# A nanobody against an Mrr-like N-terminal domain

Our target is a Bacillota protein containing a restriction system protein Mrr-like N-terminal domain, and the sequence we use may be just one domain of it. The site combines a helical surface with a neighbouring acidic, glycine-containing loop.

Here is the target: MKKMYFPSNGMLEEAVIKSLELLGGTATTKQINQKVIEVLELPDEVVQLEDESGLGTKLNYRLRWARTNLKSKGKIKNVSKGTWCLS

And here is the starting nanobody: EVQLVESGGGLVQPGGSLRLSCAASGFTFSSGDRIGWVRRAPGKGEELVARLTLSDGATYYADSVKGRFTISADISKNTAYLQMNSLRVEDTAVYYCARAQKTPSGRLVDGIWGQGTLVTVSS

Predicted starting complex, target first:
């Protein structure tokens, strides 16, 4: 079987920042996640990989933690529940 | 406004117990759902602690918590729980509740996550 590529944690964090920039600096979680797929040109087979936790897609799981890490670093913040902006 | 809200965290001594709650609002837990608890300890990565599949009641527990933690749900209250007994210092973490589901075709739907509740186990 072909080895499937999955972005590193660093690549996902950079893609979140880039996505927010392209979305005008503020966006919902759903908008960010979709834009990351576009920015990184992820094929559907990567997007639909299930996480080992069984709690959804690997991409959604990793992006959730990427946003948490960026928030702790002061790079993004919540403007309201489910809505993020660049700091 | 779809959300999960965790509660029940706090400071507890080793050997103690806590019950975490995860209340859903804006949607109702259904048989297509999996509910999970994930924790993130200082200096460590994320760890799946427990998962409950609502359709058949199947559970998963991390080896580190087996026999001590119990996941459950009360559908009438739209709330999931994590009962944590015999707590250890190593259980100190922020605990997050999540809900995932699949469409009938098997496609994965974006998960819903709570904000987290802090559990500190310390003398």
């Amino acid at each position: 079987m072909k080895k499937m590529y999955f972005p590193s944690n660093g690549m996902l964090e950079e893609a979140v920042i880039k996505s927010l920039e392209l979305l005008g600096g503020t966006a919902t979680t759903k908008q960010i996640n979709q834009k990351v797929i576009e920015v990184l040109e992820l094929p559907d087979e990567v997007v639909q990989l299930e996480d080992e936790s069984g709690l959804g897609t690997k991409l959604n799981y990793r992006l959730r933690w990427a946003r948490t890490n960026l928030k702790s670093k002061g790079k993004i913040k919540n403007v309201s529940k489910g809505t993020w902006c660049l700091s | 406004e779809v959300q999960l809200v965790e509660s029940g965290g706090g400071l507890v001594q080793p050997g103690g117990s806590l019950r975490l709650s995860c209340a859903a609002s804006g949607f109702t837990f259904s048989s297509g759902d999996r509910i999970g608890w994930v924790r993130r300890a200082p200096g460590k990565g994320e760890e799946l602690v427990a998962r409950l599949t609502l359709s058949d009641g199947a559970t998963y527990y991390a080896d580190s918590v087996k026999g001590r933690f119990t996941i459950s749900a009360d559908i009438s209250k739209n709330t999931a729980y994590l009962q944590m007994n015999s707590l250890r210092v190593e259980d100190t973490a922020v605990y997050y509740c999540a809900r995932a589901q699949k469409t009938p075709s098997g496609r994965l739907v974006d998960g819903i996550w709570g904000q987290g509740t802090l559990v500190t186990v310390s003398s």

Numbering runs sequentially along each chain, without an antibody scheme. All structures and binding effects here are computed, and would take experiments to confirm.

At the start, the nanobody's framework covers the helical surface, with Val38, Arg40, Glu46, Tyr96 and Trp113 gathered around target Trp65. Its variable loops, the CDRs, mainly meet the target's stretch from Gln48 to Thr57. We compare each mutant with the best design so far, which we call the reference.

## Gly34, Lys51 and Thr107

We begin with glycine in place of Arg34, lysine in place of Arg51 and threonine in place of Arg107. Predicted binding is reduced. In CDR1, Arg34 forms a salt bridge with target Glu50 and a hydrogen bond to the backbone of target Gly54; glycine makes neither. In CDR2, lysine preserves Arg51's bond to the target's Ser53 backbone, but not its packing. In CDR3, threonine gives up contacts with target Asp44 and Gln48.

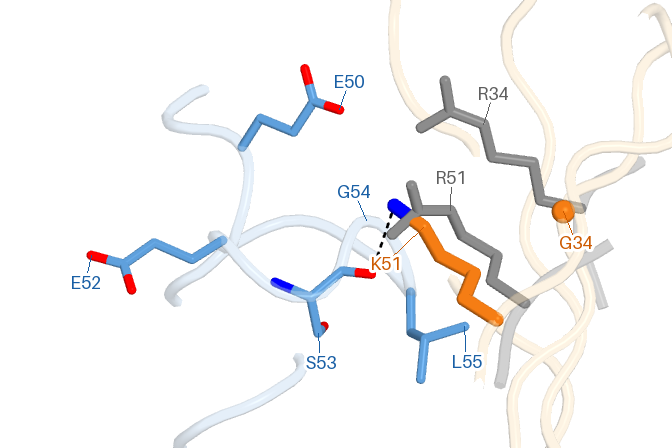
Binder Lys51 and Gly34, with old side chains gray, new ones orange, and target Glu50 and Glu52 to Leu55 blue. Dashes in these pictures mark polar contacts in a single prediction; the discussion ignores those that don't recur across predictions.

## His34 and Gln51

With histidine in place of Arg34 and glutamine in place of Arg51, the nanobody is expected to be a weaker binder. Both new residues only graze the target loop, and the arginines' bonds to its Glu50, Ser53 and Gly54 disappear. Arginine's long reach and multiple hydrogen-bond donors plausibly suit this exposed backbone.

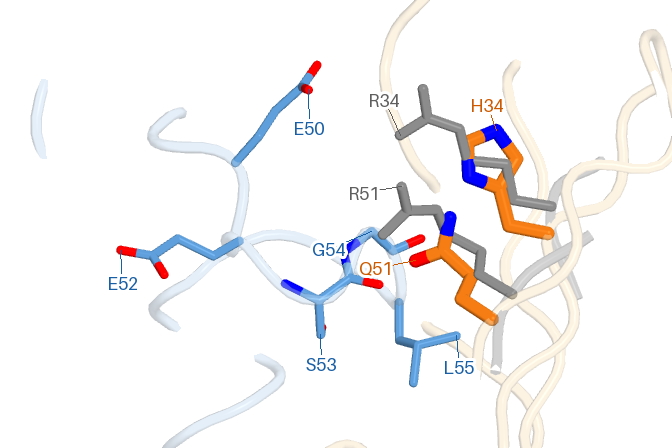
Binder His34 and Gln51, shown with target Glu50 and Glu52 to Leu55.

## Ala108 and Tyr111

Next come alanine in place of Leu108 and tyrosine in place of Gly111, a CDR3 pair predicted to be severely damaging. Leu108 rests against target Glu50 and Thr57, its backbone bonded to target Gln48, while Gly111 has no lasting contact. The mutant cannot be placed reliably on the target, so lost packing and crowding by tyrosine are only guesses.

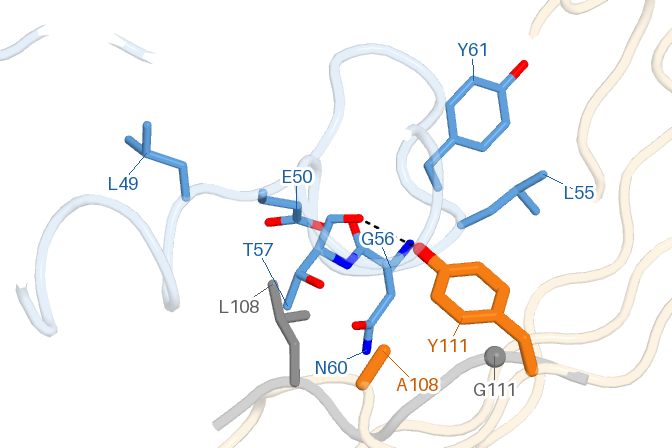
Binder Ala108 and Tyr111, with target residues including Glu50, Leu55, Thr57 and Tyr61.

## Gly51 and Glu102

Now take glycine in place of Arg51 and glutamate in place of Lys102. Predicted binding is sharply reduced, and no dependable complex emerges. In the reference, CDR3's Lys102 pairs with target Glu50. Glutamate may turn that attraction into repulsion, just as glycine removes the side chain that holds target Ser53.

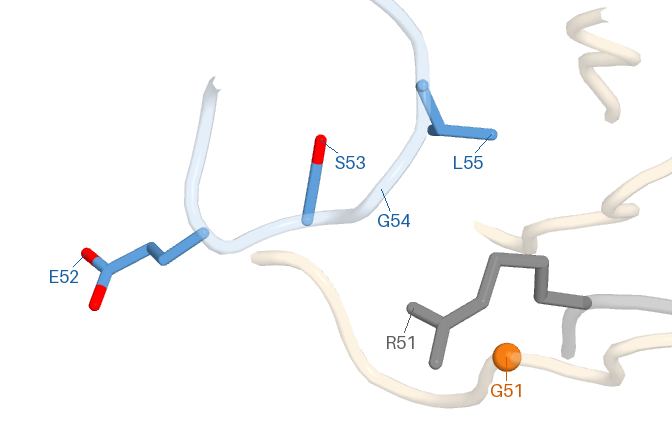
Glycine in place of binder Arg51, with target Glu52 to Leu55.

## Asp53, Arg101 and Ser108

Aspartate in place of Thr53, arginine in place of Gln101 and serine in place of Leu108 are together predicted to be tolerated, with no clear gain. Binder positions 53 and 101 make no persistent contact before or after. Ser108 forms hydrogen bonds with target Glu50 and Gly54, which may offset the loss of binder Arg107's salt bridge to target Asp44. We keep the starting design.

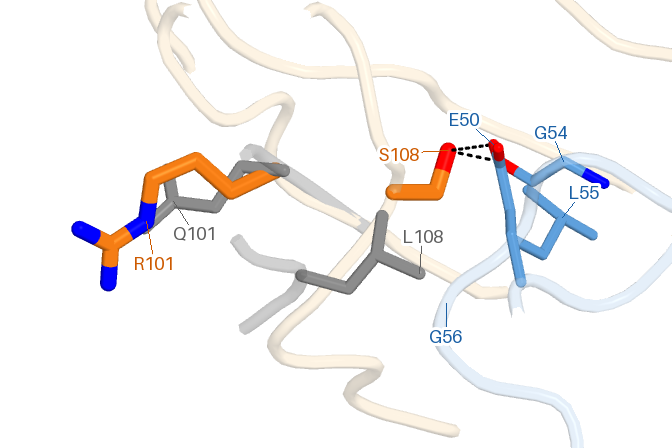
Binder Ser108 and Arg101 with target Glu50 and Gly54 to Gly56, the old binder overlaid on the new pose.

## Met100, His108 and Phe110

This mutant carries methionine in place of Ala100, histidine in place of Leu108 and phenylalanine in place of Asp110. It is far inferior by the score. In the reference, Ala100 sits against target Leu55 and Asp110 brushes target Asn60. The added bulk may not fit in CDR3, but without a trustworthy pose we cannot tell.

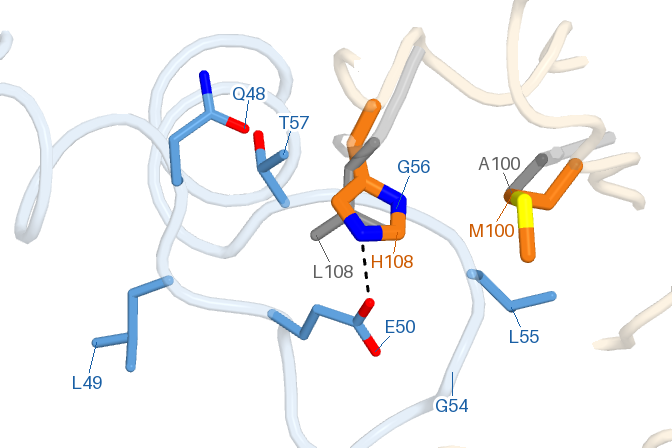
Binder Met100 and His108, with target Gln48 to Glu50 and Gly54 to Thr57.

## Tyr34 and Leu110

Put tyrosine in place of Arg34 and leucine in place of Asp110, and we expect a much weaker binder. Its position on the target is uncertain. Tyrosine cannot reproduce arginine's charge pairing with target Glu50, though burdening position 110 with a nonpolar group could also contribute.

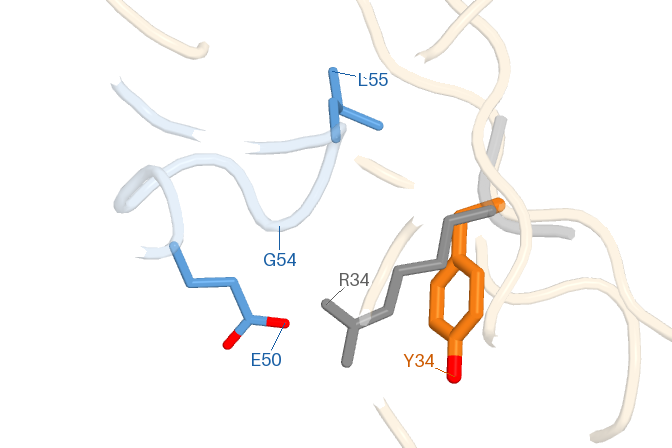
Tyrosine in place of binder Arg34, with target Glu50, Gly54 and Leu55.

## His51 and Asp107

Histidine in place of Arg51, with aspartate in place of Arg107, is predicted to be damaging. The shorter histidine loses the bond to target Ser53. Asp107 holds no contact, perhaps because target Asp44, formerly a partner, now has the same charge. Binder Arg34 also loses its salt bridge to target Glu50.

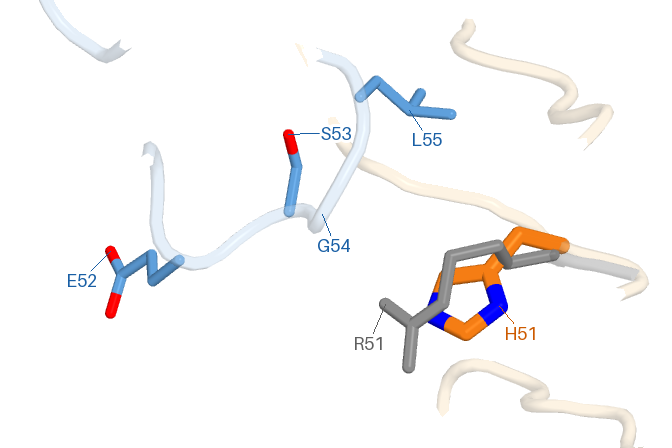
Histidine in place of binder Arg51, alongside target Glu52 to Leu55.

## Gln51, His107 and His108

Here we have glutamine in place of Arg51 and histidines in place of Arg107 and Leu108. The mutant is inferior by the score. Yet glutamine keeps the bond to target Ser53, and both histidines bond to target Glu50, His108 through its backbone. These bonds may not repay the lost salt bridge to target Asp44 and the lost packing on target Leu55.

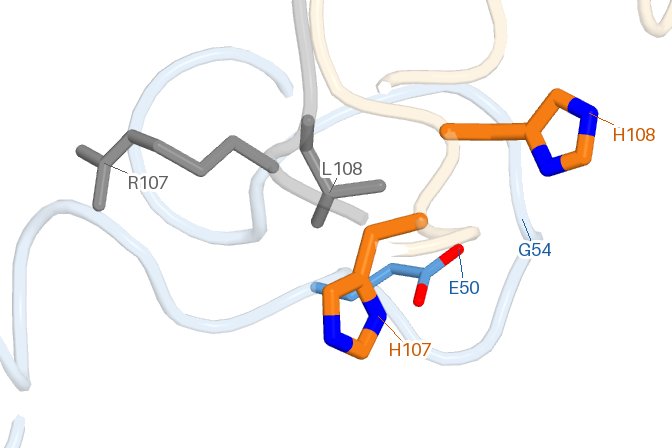
Binder His107 and His108 with target Glu50 and Gly54, the old binder overlaid on the new pose.

## Val100 and Thr109

With valine in place of Ala100 and threonine in place of Val109, predicted binding is improved. Valine meets target Leu55 as alanine does, and its extra methyl groups may fit that hydrophobic side chain more snugly. Thr109 gains a faint contact with target Gly56, so we cannot credit valine alone. The gain comes despite losing binder Arg107's salt bridge to target Asp44. This mutant becomes the reference.

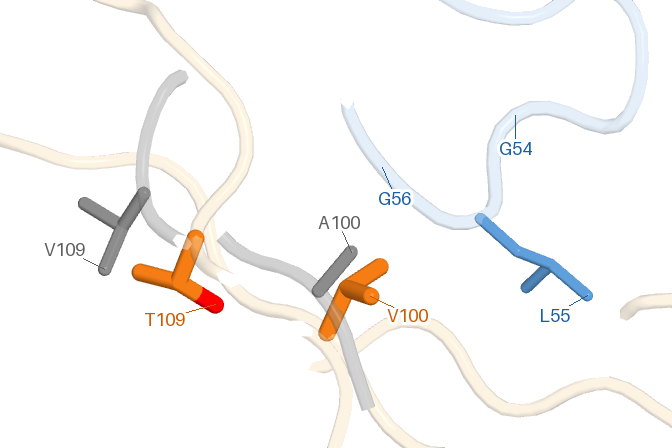
Binder Val100 and Thr109, with target Gly54, Leu55 and Gly56.

## Tyr51 and Glu110

On that background, tyrosine in place of Arg51 and glutamate in place of Asp110 are expected to give a weaker binder. Tyrosine merely skims the target's Ser53 to Leu55, where arginine bonds and packs. Asp110 bonds to target Asn60 in this reference; the longer glutamate reaches target Asn33 and Arg67 instead. Even a new salt bridge to that arginine does not rescue the pair.

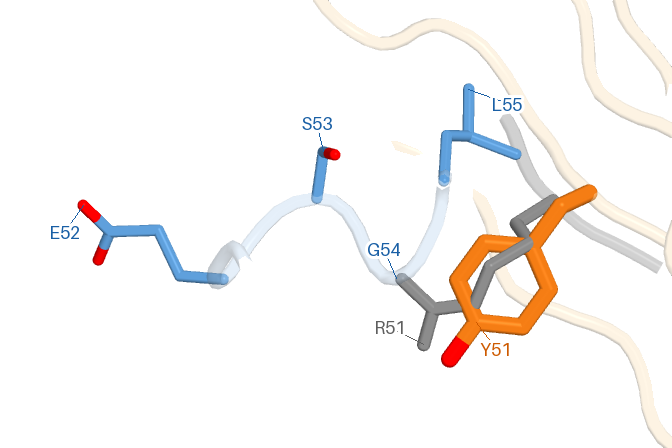
Tyrosine in place of binder Arg51, with target Glu52 to Leu55.

## Ser102 and Tyr110

What about serine in place of Lys102 and tyrosine in place of Asp110? Predicted binding is reduced. Lys102 has no stable partner in this reference, and serine finds none. The more visible loss is at position 110, where tyrosine drops the hydrogen bond to target Asn60. CDR3 also loses packing against target Gln48 and Glu50.

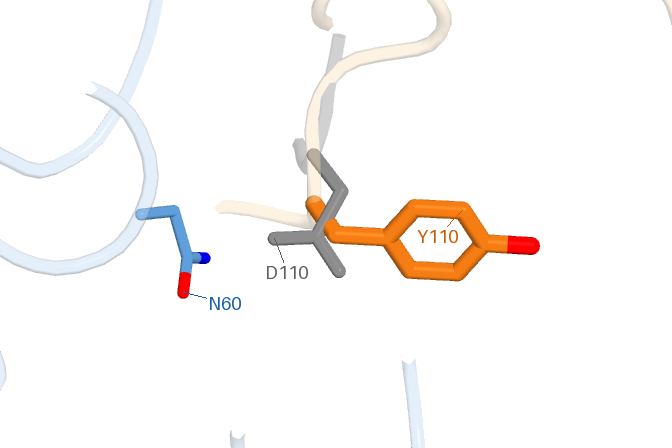
Tyrosine in place of binder Asp110, with target Asn60.

## Arg101 and Ala111

Arginine in place of Gln101, with alanine in place of Gly111, is predicted to be advantageous. The contacts hardly explain why. Arg101 has no regular partner, Ala111 just reaches target Leu55, and binder Glu1 settles against target Lys81 while packing elsewhere is lost. Alanine might stiffen CDR3, but that is conjecture. We carry both replacements forward.

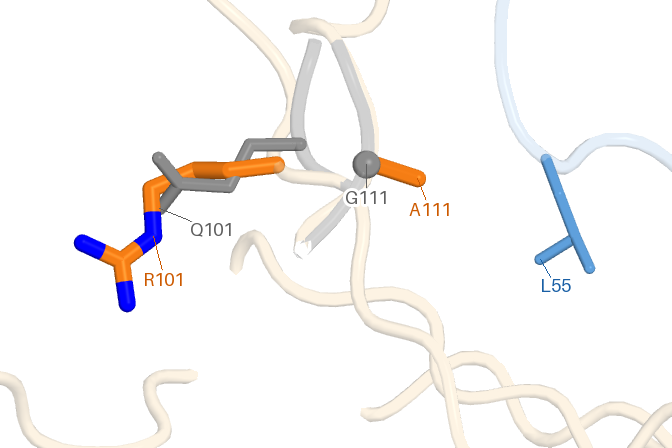
Binder Ala111 and Arg101, shown with target Leu55.

## Asn51 and Phe108

With asparagine in place of Arg51 and phenylalanine in place of Leu108, predicted binding is essentially unchanged. Asparagine keeps the bond to the target's Ser53 backbone without a positive charge. Phenylalanine lies against target Glu50 and Gly56, whereas leucine by now only skims the loop, but binder Asp110 loses its bond to target Asn60. Gains and losses may cancel, and the reference stays.

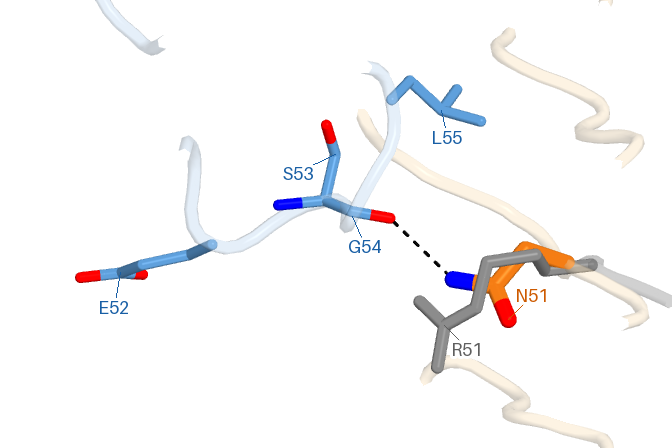
Asparagine in place of binder Arg51, with target Glu52 to Leu55.

## Thr30, Asp53 and Tyr108

Now consider threonine in place of Ser30, aspartate in place of Thr53 and tyrosine in place of Leu108. This mutant is superior by the score. Neither Thr30 nor Asp53 engages the target steadily, and Tyr108 only brushes target Glu50. The benefit may be indirect, since binder Arg34 gains packing on target Leu55, and binder Arg107 on target Gln48. All three replacements enter the reference.

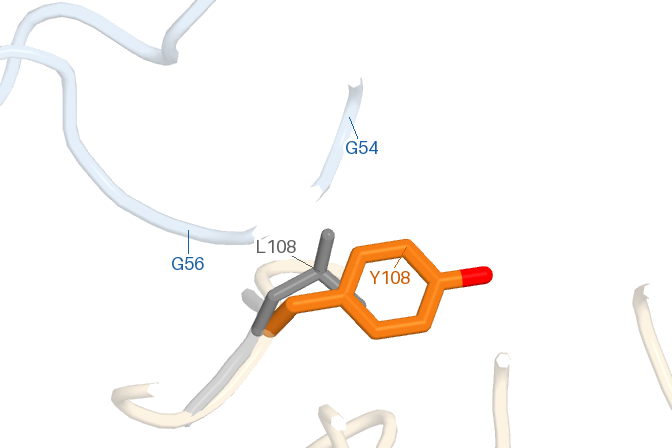
Tyrosine in place of binder Leu108, with target Gly54 and Gly56.

## Trp98 and His107

Tryptophan in place of Ala98, with histidine in place of Arg107, is predicted to be strongly damaging. Tryptophan does add packing against target Leu55. But histidine gives up arginine's hold on target Gln48 and its salt bridge, now with target Glu50. That loss is a likely cause, although strain from the large tryptophan remains possible.

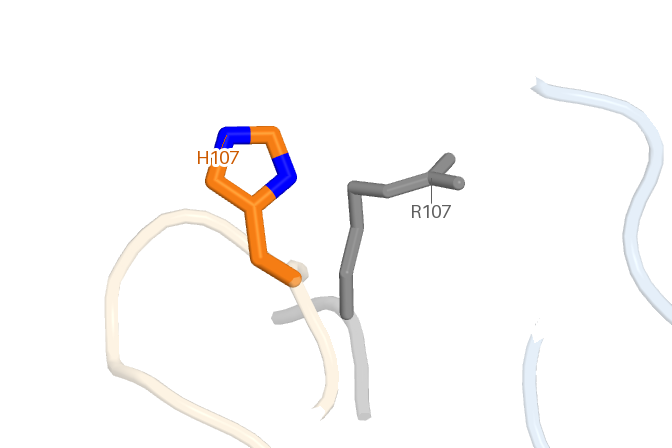
Histidine in place of binder Arg107, the old binder overlaid on the new pose, with no target residue near enough to draw.

## Thr34, Thr51 and Ser107

With threonines in place of Arg34 and Arg51, and serine in place of Arg107, we expect a far weaker binder. In the reference, these arginines bond to the target's backbone at Gly54, Ser53 and Gln48, respectively. Short hydroxyl side chains probably cannot span those gaps, though there is no reliable pose to check.

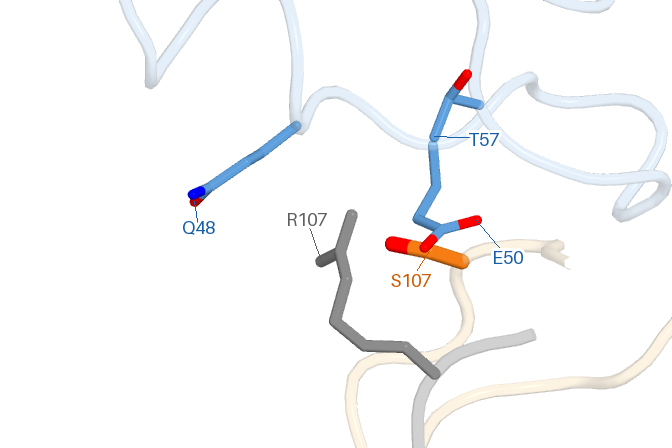
Binder Ser107 with target Gln48, Glu50 and Thr57, the mutant overlaid on the earlier design's pose.

## What this target asks of a binder

The best design overall is the mutant that adds Thr30, Asp53 and Tyr108 to the previously retained Val100, Thr109, Arg101 and Ala111. Its predicted binding is greatly improved over the start, and its interface is modelled with confidence.

Its sequence is: EVQLVESGGGLVQPGGSLRLSCAASGFTFTSGDRIGWVRRAPGKGEELVARLDLSDGATYYADSVKGRFTISADISKNTAYLQMNSLRVEDTAVYYCARVRKTPSGRYTDAIWGQGTLVTVSS

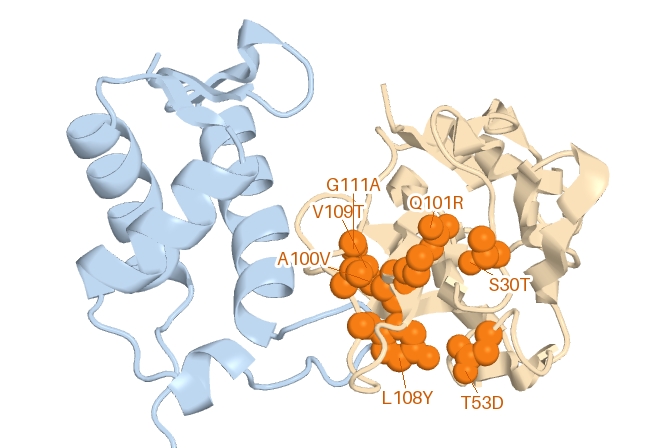
The final complex, with the target pale blue, the binder pale orange and side chains that differ from the start as orange spheres.

So what do the predictions favor? On the helical surface, the binder's aromatic Tyr96 and Trp113 cover target Arg64 and Trp65, supported by binder Val38, Arg40 and Glu46. These framework contacts appear in both the starting and final designs, but no mutant tests them.

Along the target loop, the predictions favor side chains that donate hydrogen bonds to exposed backbone. That means arginine at binder positions 34 and 107, the latter also pairing with target Glu50. Every mutant replacing either fares worse, though always in company with other replacements. Binder position 51 suits arginine too, with asparagine tolerated alongside Phe108.

Near target Leu55, they favor modest hydrophobic growth, as in binder Val100 and Ala111, each introduced with another replacement. At binder position 110 they favor aspartate, facing target Asn60. Position 108 is more permissive, accepting serine, phenylalanine or tyrosine in some combinations.

Finally, the combinations tried argue against bulky residues at binder positions 98, 100 and 111, and against acidic ones at 102 and 107, near the target's own acids. They also warn us that a new contact may not pay for the ones given up.